The target was a transglutaminase-like domain-containing protein from an Alphaproteobacteria bacterium.

Target sequence: MPVQPTIGRMSLSEAQAYLNGGLVGLDVFQLREGVPPISEALRSGRLRYERRDEEEHWKNIREIWADGFGDCEDLASAIAAELIFFRGHRAELRLFRVRPGLVHAVAVDLTTGEVYDPSRTGGMGAP

Starting nanobody, numbered sequentially along the chain: QVQLVETGGGLVQPGGSLKLSCAASGSISSGYVLGWYRQAPGKQRELVATMFPDDTTNSEDSVKGRFTISRDNAKNTVYLQMNSLKPEDTAVYYCNALRLGGGGGDYWGQGTQVTVSS

Predicted starting complex, target first:
Amino acid sequence: MPVQPTIGRMSLSEAQAYLNGGLVGLDVFQLREGVPPISEALRSGRLRYERRDEEEHWKNIREIWADGFGDCEDLASAIAAELIFFRGHRAELRLFRVRPGLVHAVAVDLTTGEVYDPSRTGGMGAP
Amino acid sequence: QVQLVETGGGLVQPGGSLKLSCAASGSISSGYVLGWYRQAPGKQRELVATMFPDDTTNSEDSVKGRFTISRDNAKNTVYLQMNSLKPEDTAVYYCNALRLGGGGGDYWGQGTQVTVSS
């Protein structure tokens, strides 16, 4: 099943590798440059989780702040980057087919094992 | 609403084995991250092992090779096989089921005590 139209048809595993090797890395770089982390803002509602089926672009942290929201891939990539940069943990984004036609992204802290689902409200989906 | 109930805890000698079970009152067959956590007195709760929806697993470094998470979807049950137990494995063990996507639930059991002692 294709994941994103703009990067062609990829398996779920290929899309996951692409996001971890690209977007998470860019997010780490932006955090190092001083771009604010998104986790507190996501917990407080200042930044929102929104499912945007028409979007063909995965947002980096700067873009999340500019738009005020991200989908699960955007936010999970940012959260993984925060775990890497601020806590020094091993972390990654993981993709799962959670039901037919629905792929969902989470951040996994590989050092502690914690799983963060950015679609969860009230701060339960962010570190 | 899913209720989780752990069983199988007890007292065991160092080097021994236990198998913990976690029975779910509802389906946990797809879309869940399943996990076992433990909490020793005076310590923070820590993740022990995880099973992802694609059946891949992860475990904490100190239990790798000794503990194995598994599941039986027909019985709505998740297991933790614990081998080569050490006194430092003494803790209350909790089962967790996290439903992914769409504001899903985060369900916890009440825990089962495991004590590894001579």

All structures described here were predicted, and every judgment of binding was computed from their interfaces rather than measured.

## Candidate 1: N58Y

N58Y, in CDR2, ranked better than the starting nanobody. The asparagine had only grazed L110 of the target. Tyrosine formed a hydrogen bond to the backbone of target T111 and lay against T112 and G113. Its length and flat ring probably suited this edge of the site, where glycine leaves the target's main chain exposed. This candidate became the working design.

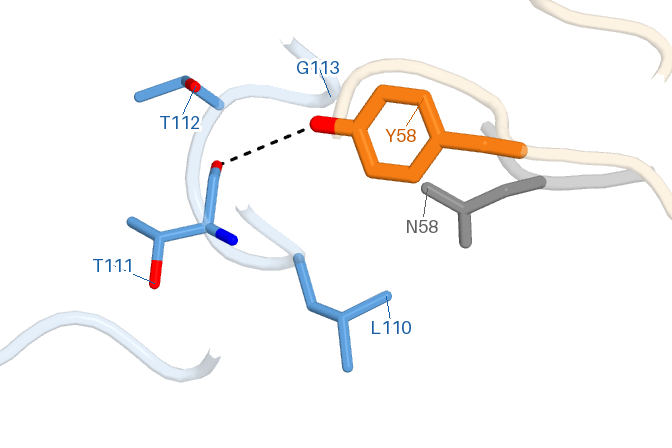
N58Y is shown beside target L110, T111, T112 and G113, with the old side chain in gray, the new one in orange and the target's residues in blue. Only one of the repeated predictions is pictured each time, with dashes for its possible hydrogen bonds; only those that persist from model to model count as bonds in the text.

## Candidate 2: L100Y

The CDR3 mutation L100Y ranked far worse than the working design and was discarded. Leucine had nestled among target F96, V98, V106 and D117, a largely hydrophobic patch. With tyrosine, the nanobody could not be placed reliably on the target. A rigid ring with a polar tip may have been a poor match for the space that leucine filled.

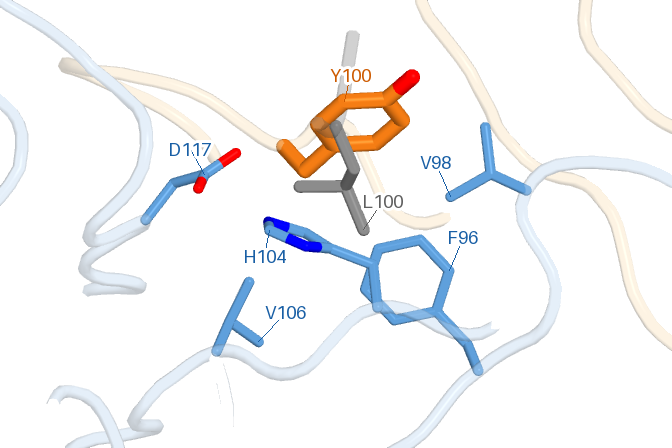
L100Y is shown with target F96, V98, H104, V106 and D117.

## Candidate 3: G104D

G104D, also in CDR3, was predicted to be beneficial. In the working design, this glycine had no consistent partner. Aspartate rested against target T121 and hydrogen-bonded to both its side chain and its backbone, while the backbone of binder G101 gained a hydrogen bond to target R99. A short carboxylate is a good acceptor for hydroxyl and amide groups, which likely explained the gain. The mutation was carried forward.

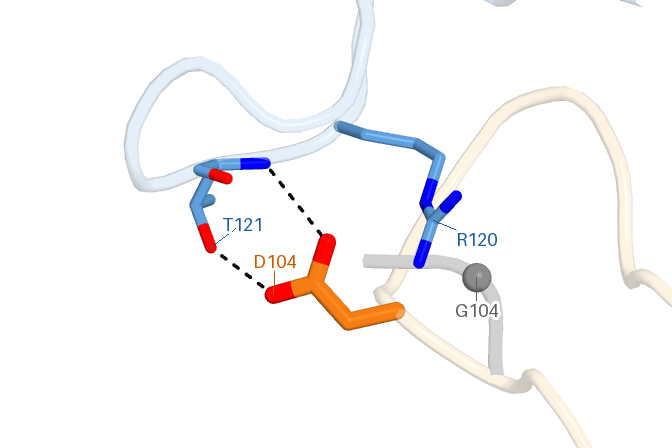
G104D is shown next to target R120 and T121.

## Candidate 4: G31W/T50L

Together, G31W in CDR1 and T50L in CDR2 were predicted to be strongly deleterious. The original residues had merely brushed target V98 and G113, respectively. Tryptophan now leaned on target V98 and L102, and leucine on V115, but the binding pose shifted. Binder Y37 picked up target G113 and binder F52 reached R94, while F52 lost V115 and Y58 lost its packing against T112 and G113.

The added bulk seemed to displace useful contacts, although neither mutation could be blamed individually. Both were dropped.

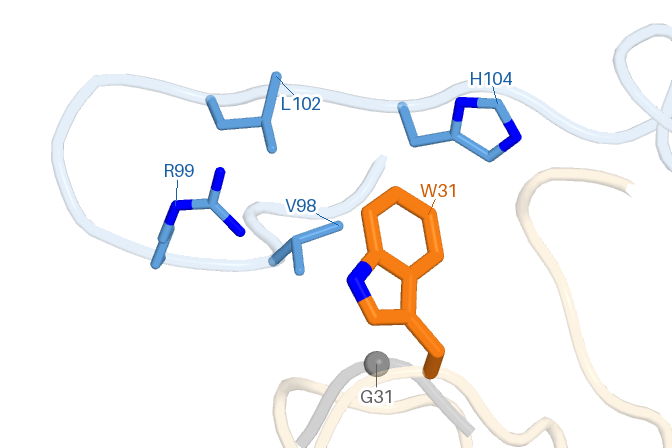
G31W is shown with target V98, R99, L102 and H104.

## Candidate 5: L100F

With L100F, the nanobody ranked far below the working design, so leucine stayed. Its contacts with target F96, V98, V106 and D117 gave way to a complex too uncertain to interpret. Because phenylalanine lacks a hydroxyl, polarity alone could not account for the earlier tyrosine result. The shape of the side chain appeared to matter as well as its hydrophobicity.

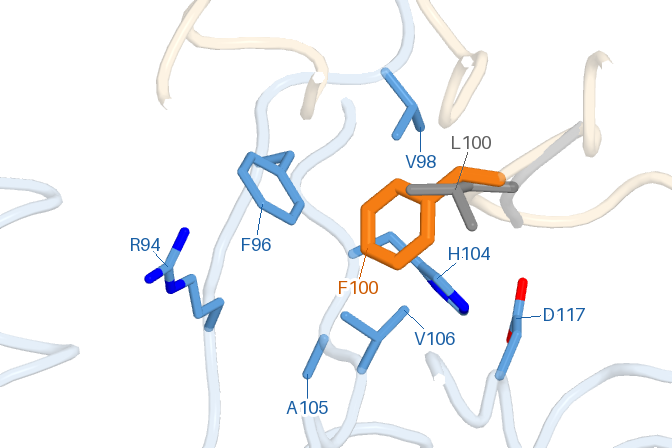
L100F is shown near target F96, V98, V106 and D117, with the variant laid onto the earlier design's pose.

## Candidate 6: F52L/D104S

The pair F52L/D104S was predicted to be neutral. In CDR2, F52 had covered target F96, V108 and V115, whereas leucine met F96 and V98. Serine gave up the aspartate's hydrogen bonds to target T121 and only skimmed G113 and E114. The nanobody had adopted a different pose, so the tie did not show that either residue was dispensable in the original one. The working design was unchanged.

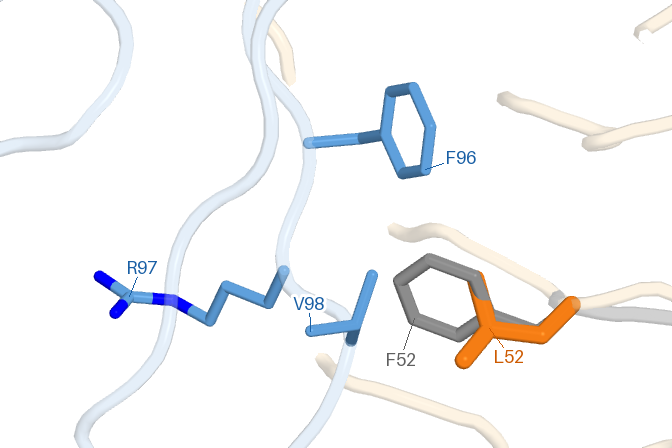
F52L is shown with target F96, R97 and V98, with the old binder laid onto the new pose.

## Candidate 7: T50K/G101A

T50K/G101A ranked better than the working design. Threonine had hardly reached target G113, but lysine lay along both G113 and V115, apparently making use of its long hydrocarbon stem. In CDR3, alanine kept the glycine's backbone hydrogen bond to target D117, lost the one to target R99, and added packing against target H104.

Elsewhere, binder S30 gained a hydrogen bond to the backbone of target V98, and the backbone of binder D104 gained one to R120, although binder L100 lost contact with F96. Both new side chains plausibly filled small gaps, but their contributions were not separated. The pair joined the working design.

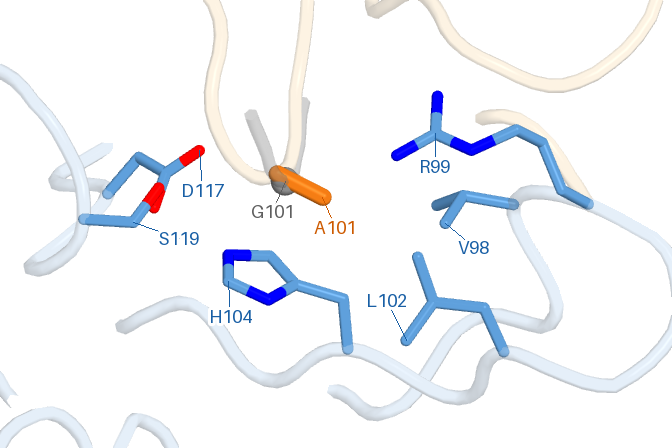
G101A is shown among target V98, R99, H104, D117 and S119.

## Candidate 8: G31T

G31T was predicted to be strongly deleterious and was not kept. Threonine, like glycine, made only glancing contact with target V98. Binder L100 traded target V98 for F96, and binder R99 moved away from the like-charged target R99. These small changes did not readily explain so large a drop. Since the candidate containing G31W also fared badly, CDR1 may have needed glycine's small size or backbone freedom.

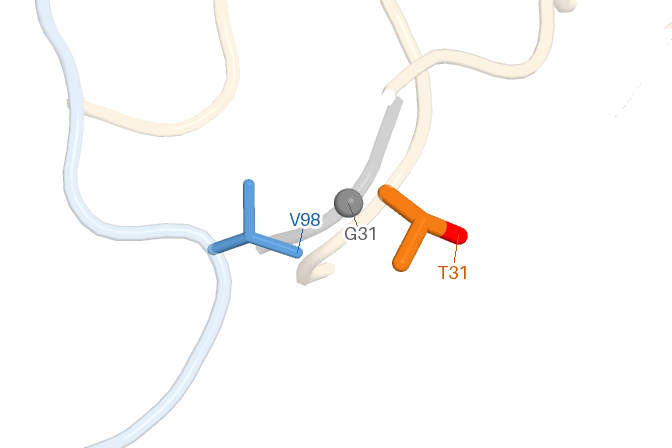
G31T is shown beside target V98.

## Candidate 9: G103D

Introducing G103D into CDR3 left the ranking essentially unchanged. Glycine had been at the fringe of target R120, and aspartate found no lasting partner, despite the attraction its charge might have offered. Binder D104 gained packing against R120, while binder G102 lost its backbone hydrogen bond to target S119. The gain and loss may have offset each other, and the working design retained glycine.

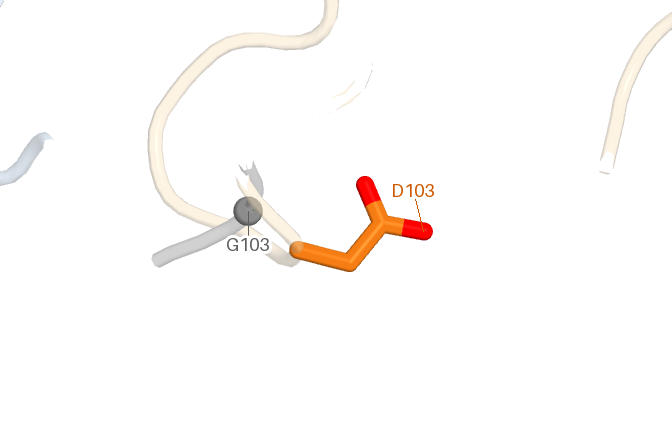
G103D is shown with no target residue close enough to be drawn.

## Candidate 10: Y58E/D104Q

Y58E/D104Q ranked worse and was set aside. Glutamate formed a salt bridge with target R94 and touched L110, but surrendered the tyrosine's contacts with T111, T112 and G113. Glutamine still hydrogen-bonded to target T121, yet lacked the aspartate's close packing and its bonds involving the backbone at T121 and R120.

Binder S30, V33 and T56 also lost their contacts with target V98, V115 and R94, respectively. The new salt bridge apparently could not make up for these combined losses.

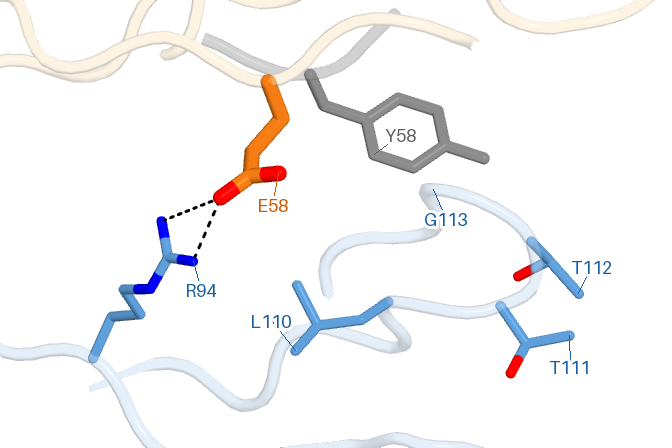
Y58E is shown with target R94, L110, T111, T112 and G113.

## Candidate 11: S30G/Y58T

The combination S30G/Y58T was predicted to be deleterious. Glycine lost the serine's hydrogen bond to the backbone of target V98. Threonine, much shorter than tyrosine, made no persistent contact with the target, leaving T111, T112 and G113 without that partner. The result was consistent with a need for reach at position 58, though the serine's loss could also have contributed. Neither mutation was adopted.

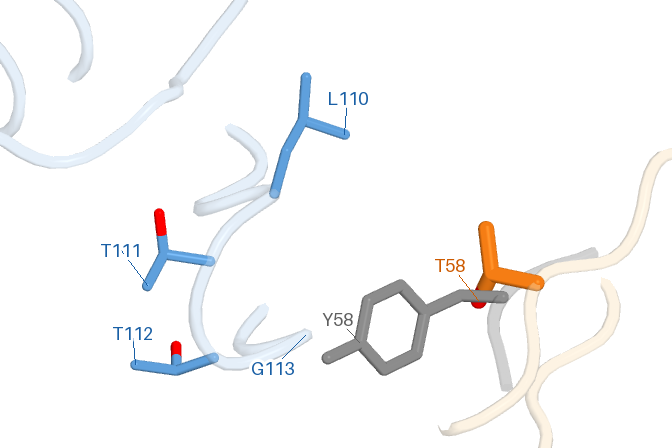
Y58T is shown beside target L110, T111, T112 and G113.

## Candidate 12: P53L

P53L, in CDR2, ranked far worse than the working design. Proline had sat against target F96, and leucine touched both F96 and V98. However, binder S30 lost its hydrogen bond to V98, binder V33 lost V115, and binder R99 drew away from target R99. Proline restricts the backbone and may have held CDR2 in a shape that let neighboring CDR1 settle against the target. It was retained.

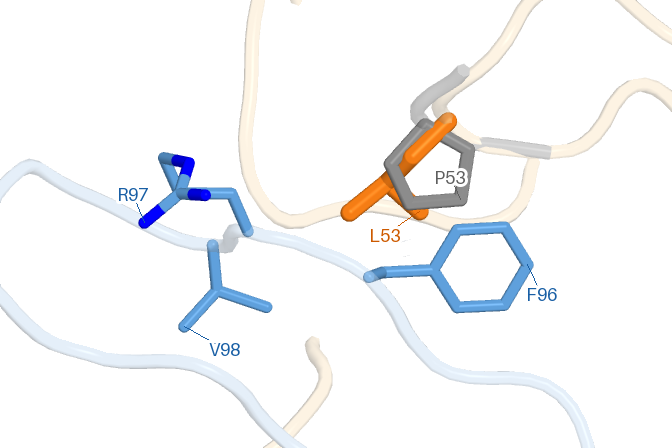
P53L is shown with target F96, R97 and V98.

## Candidate 13: L100G

L100G was predicted to be highly deleterious and was rejected. It removed the side chain that lay against target V98, V106 and D117, and no dependable binding pose emerged. Alongside the aromatic substitutions, this suggested that the site needed to be filled, and by a side chain of closely matching shape.

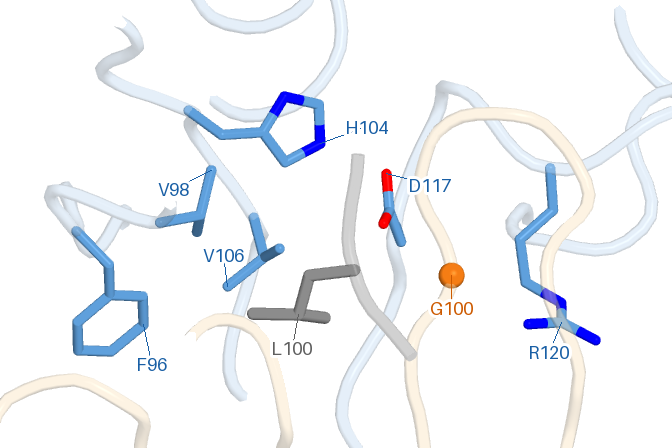
L100G is shown near target V98, H104, V106 and D117, with the variant laid onto the earlier design's pose.

## Candidate 14: P53A/L100M

P53A/L100M also ranked far worse, and the working design stood. Proline's contact with target F96 and leucine's with V98, V106 and D117 had no trustworthy counterparts, because the placement of the nanobody became uncertain. Methionine is close to leucine in size but unbranched, and alanine lacks proline's constraining ring. Either change could have been responsible.

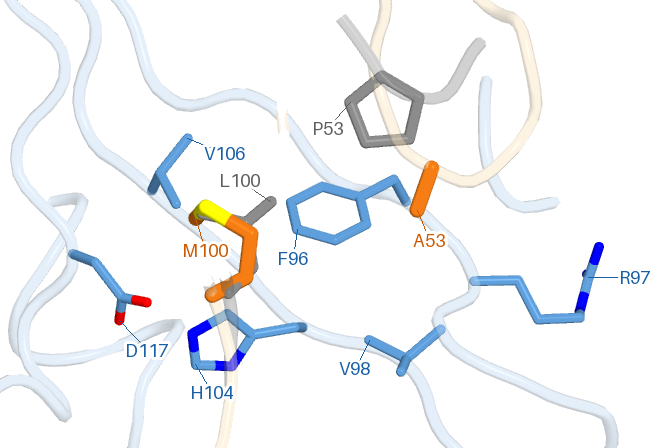
L100M and P53A are shown with target F96, V98, H104, V106 and D117.

## Candidate 15: L98I/L100K

The CDR3 pair L98I/L100K was predicted to be severely deleterious and went no further. Binder L98 had contacted target V115, and L100 had contacted V98, V106 and D117, but the variant had no well-defined pose. Lysine would bring a charge into mostly nonpolar surroundings, even with D117 nearby, while isoleucine branches closer to the backbone than leucine. Their effects could not be told apart.

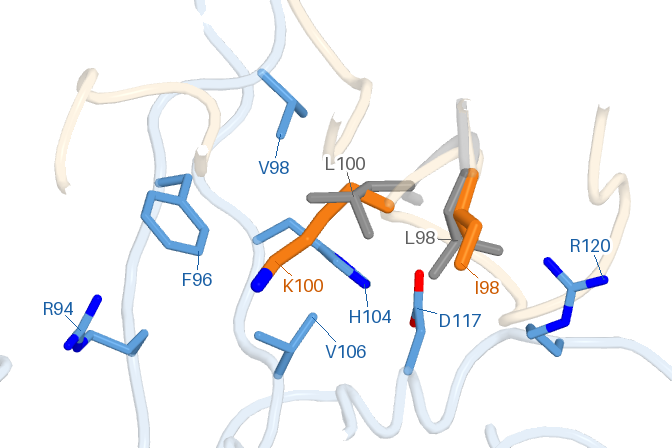
L100K and L98I are shown near target V98, V106, V115 and D117, with the variant laid onto the earlier design's pose.

## Candidate 16: S30M

In CDR1, S30M ranked about level with the working design. Methionine replaced the serine's hydrogen bond to the backbone of target V98 with packing against target V98 and R99, while binder V33 lost contact with V115. This position seemed able to use either a polar or a nonpolar contact. With no clear advantage to methionine, serine remained.

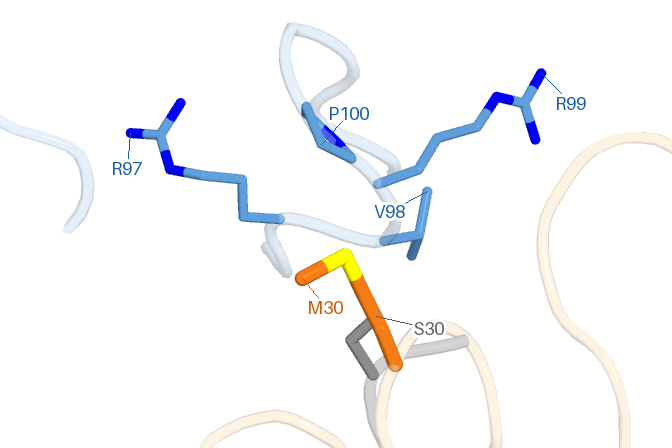
S30M is shown beside target R97, V98, R99 and P100.

## Candidate 17: L98M

L98M was predicted to be neutral and was not carried forward. Methionine preserved the leucine's contact with target V115 and extended to R120. Binder D106 gained a salt bridge with R120, binder L100 regained F96, and binder K50 exchanged its packing against G113 for a hydrogen bond to that residue's backbone. Against these changes, binder S30 and V33 lost their contacts with V98 and V115. The rearrangement apparently brought no net benefit.

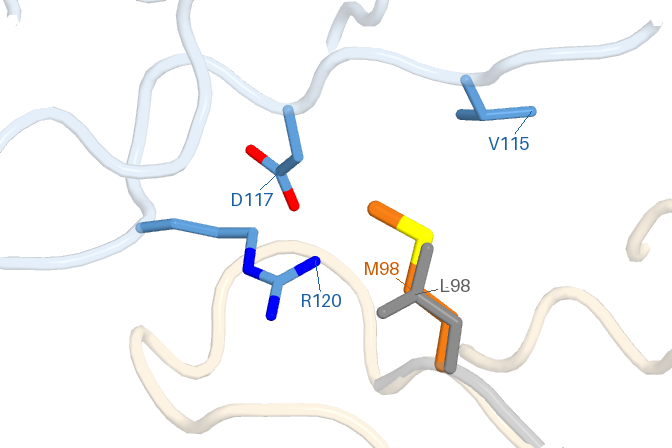
L98M is shown with target V115, D117 and R120.

## Candidate 18: R99W

R99W, in CDR3, ranked far worse and was discarded. The binder's arginine had been close to the target's own R99, a pairing expected to be repulsive. Tryptophan removed that pairing and made a backbone hydrogen bond to target R120, but its neighbors rearranged. Binder L100 moved from V98 to F96 and gained a backbone hydrogen bond to target H104, binder A101 moved from H104 to V98, and binder V33 lost V115. Disturbing the seating of CDR3 may have cost more than relieving the repulsion gained.

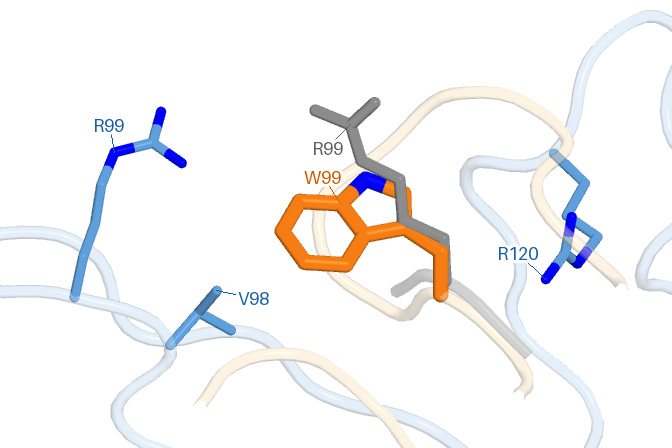
Binder mutation R99W is shown with target V98, R99 and R120.

## The resulting design

The best design was candidate 7, which carried T50K/N58Y/G101A/G104D. It ranked far better than the starting nanobody, and its interface was predicted with confidence.

Final sequence: QVQLVETGGGLVQPGGSLKLSCAASGSISSGYVLGWYRQAPGKQRELVAKMFPDDTTYSEDSVKGRFTISRDNAKNTVYLQMNSLKPEDTAVYYCNALRLAGGDGDYWGQGTQVTVSS

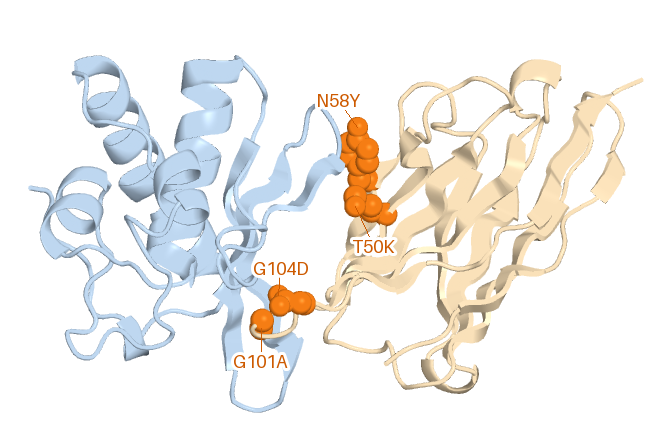
The whole final complex is shown with the target in pale blue, the binder in pale orange and the side chains that differ from the start as orange spheres.

## What the predictions favored

The predictions favored a binder that covered the hydrophobic strand residues F96, V98, V106, V108 and V115 of the target and hydrogen-bonded to the adjoining loops. At the center was binder L100, against target V98, V106 and D117, and every candidate that replaced it ranked far worse. Binder F52, P53 and D54 covered F96, with proline preferred at position 53. Binder V33 and L98 met V115, and methionine was tolerated at position 98.

At the edges, the favored residues were tyrosine at binder position 58, reaching target T111 to G113, and aspartate at 104, bonding to T121. Lysine at 50 and alanine at 101 were favored as a pair, lying against target G113 and V115 and against H104, respectively. The CDR3 backbone supplied hydrogen bonds to target D117, S119 and R120. Binder position 30 accepted serine or methionine, and aspartate at 103 offered no advantage.

The changes to avoid were replacing binder L100, enlarging G31, exchanging P53 for leucine and putting tryptophan in place of R99. An added hydrophobic contact or salt bridge did not improve the predicted binding when it came at the expense of the surrounding fit.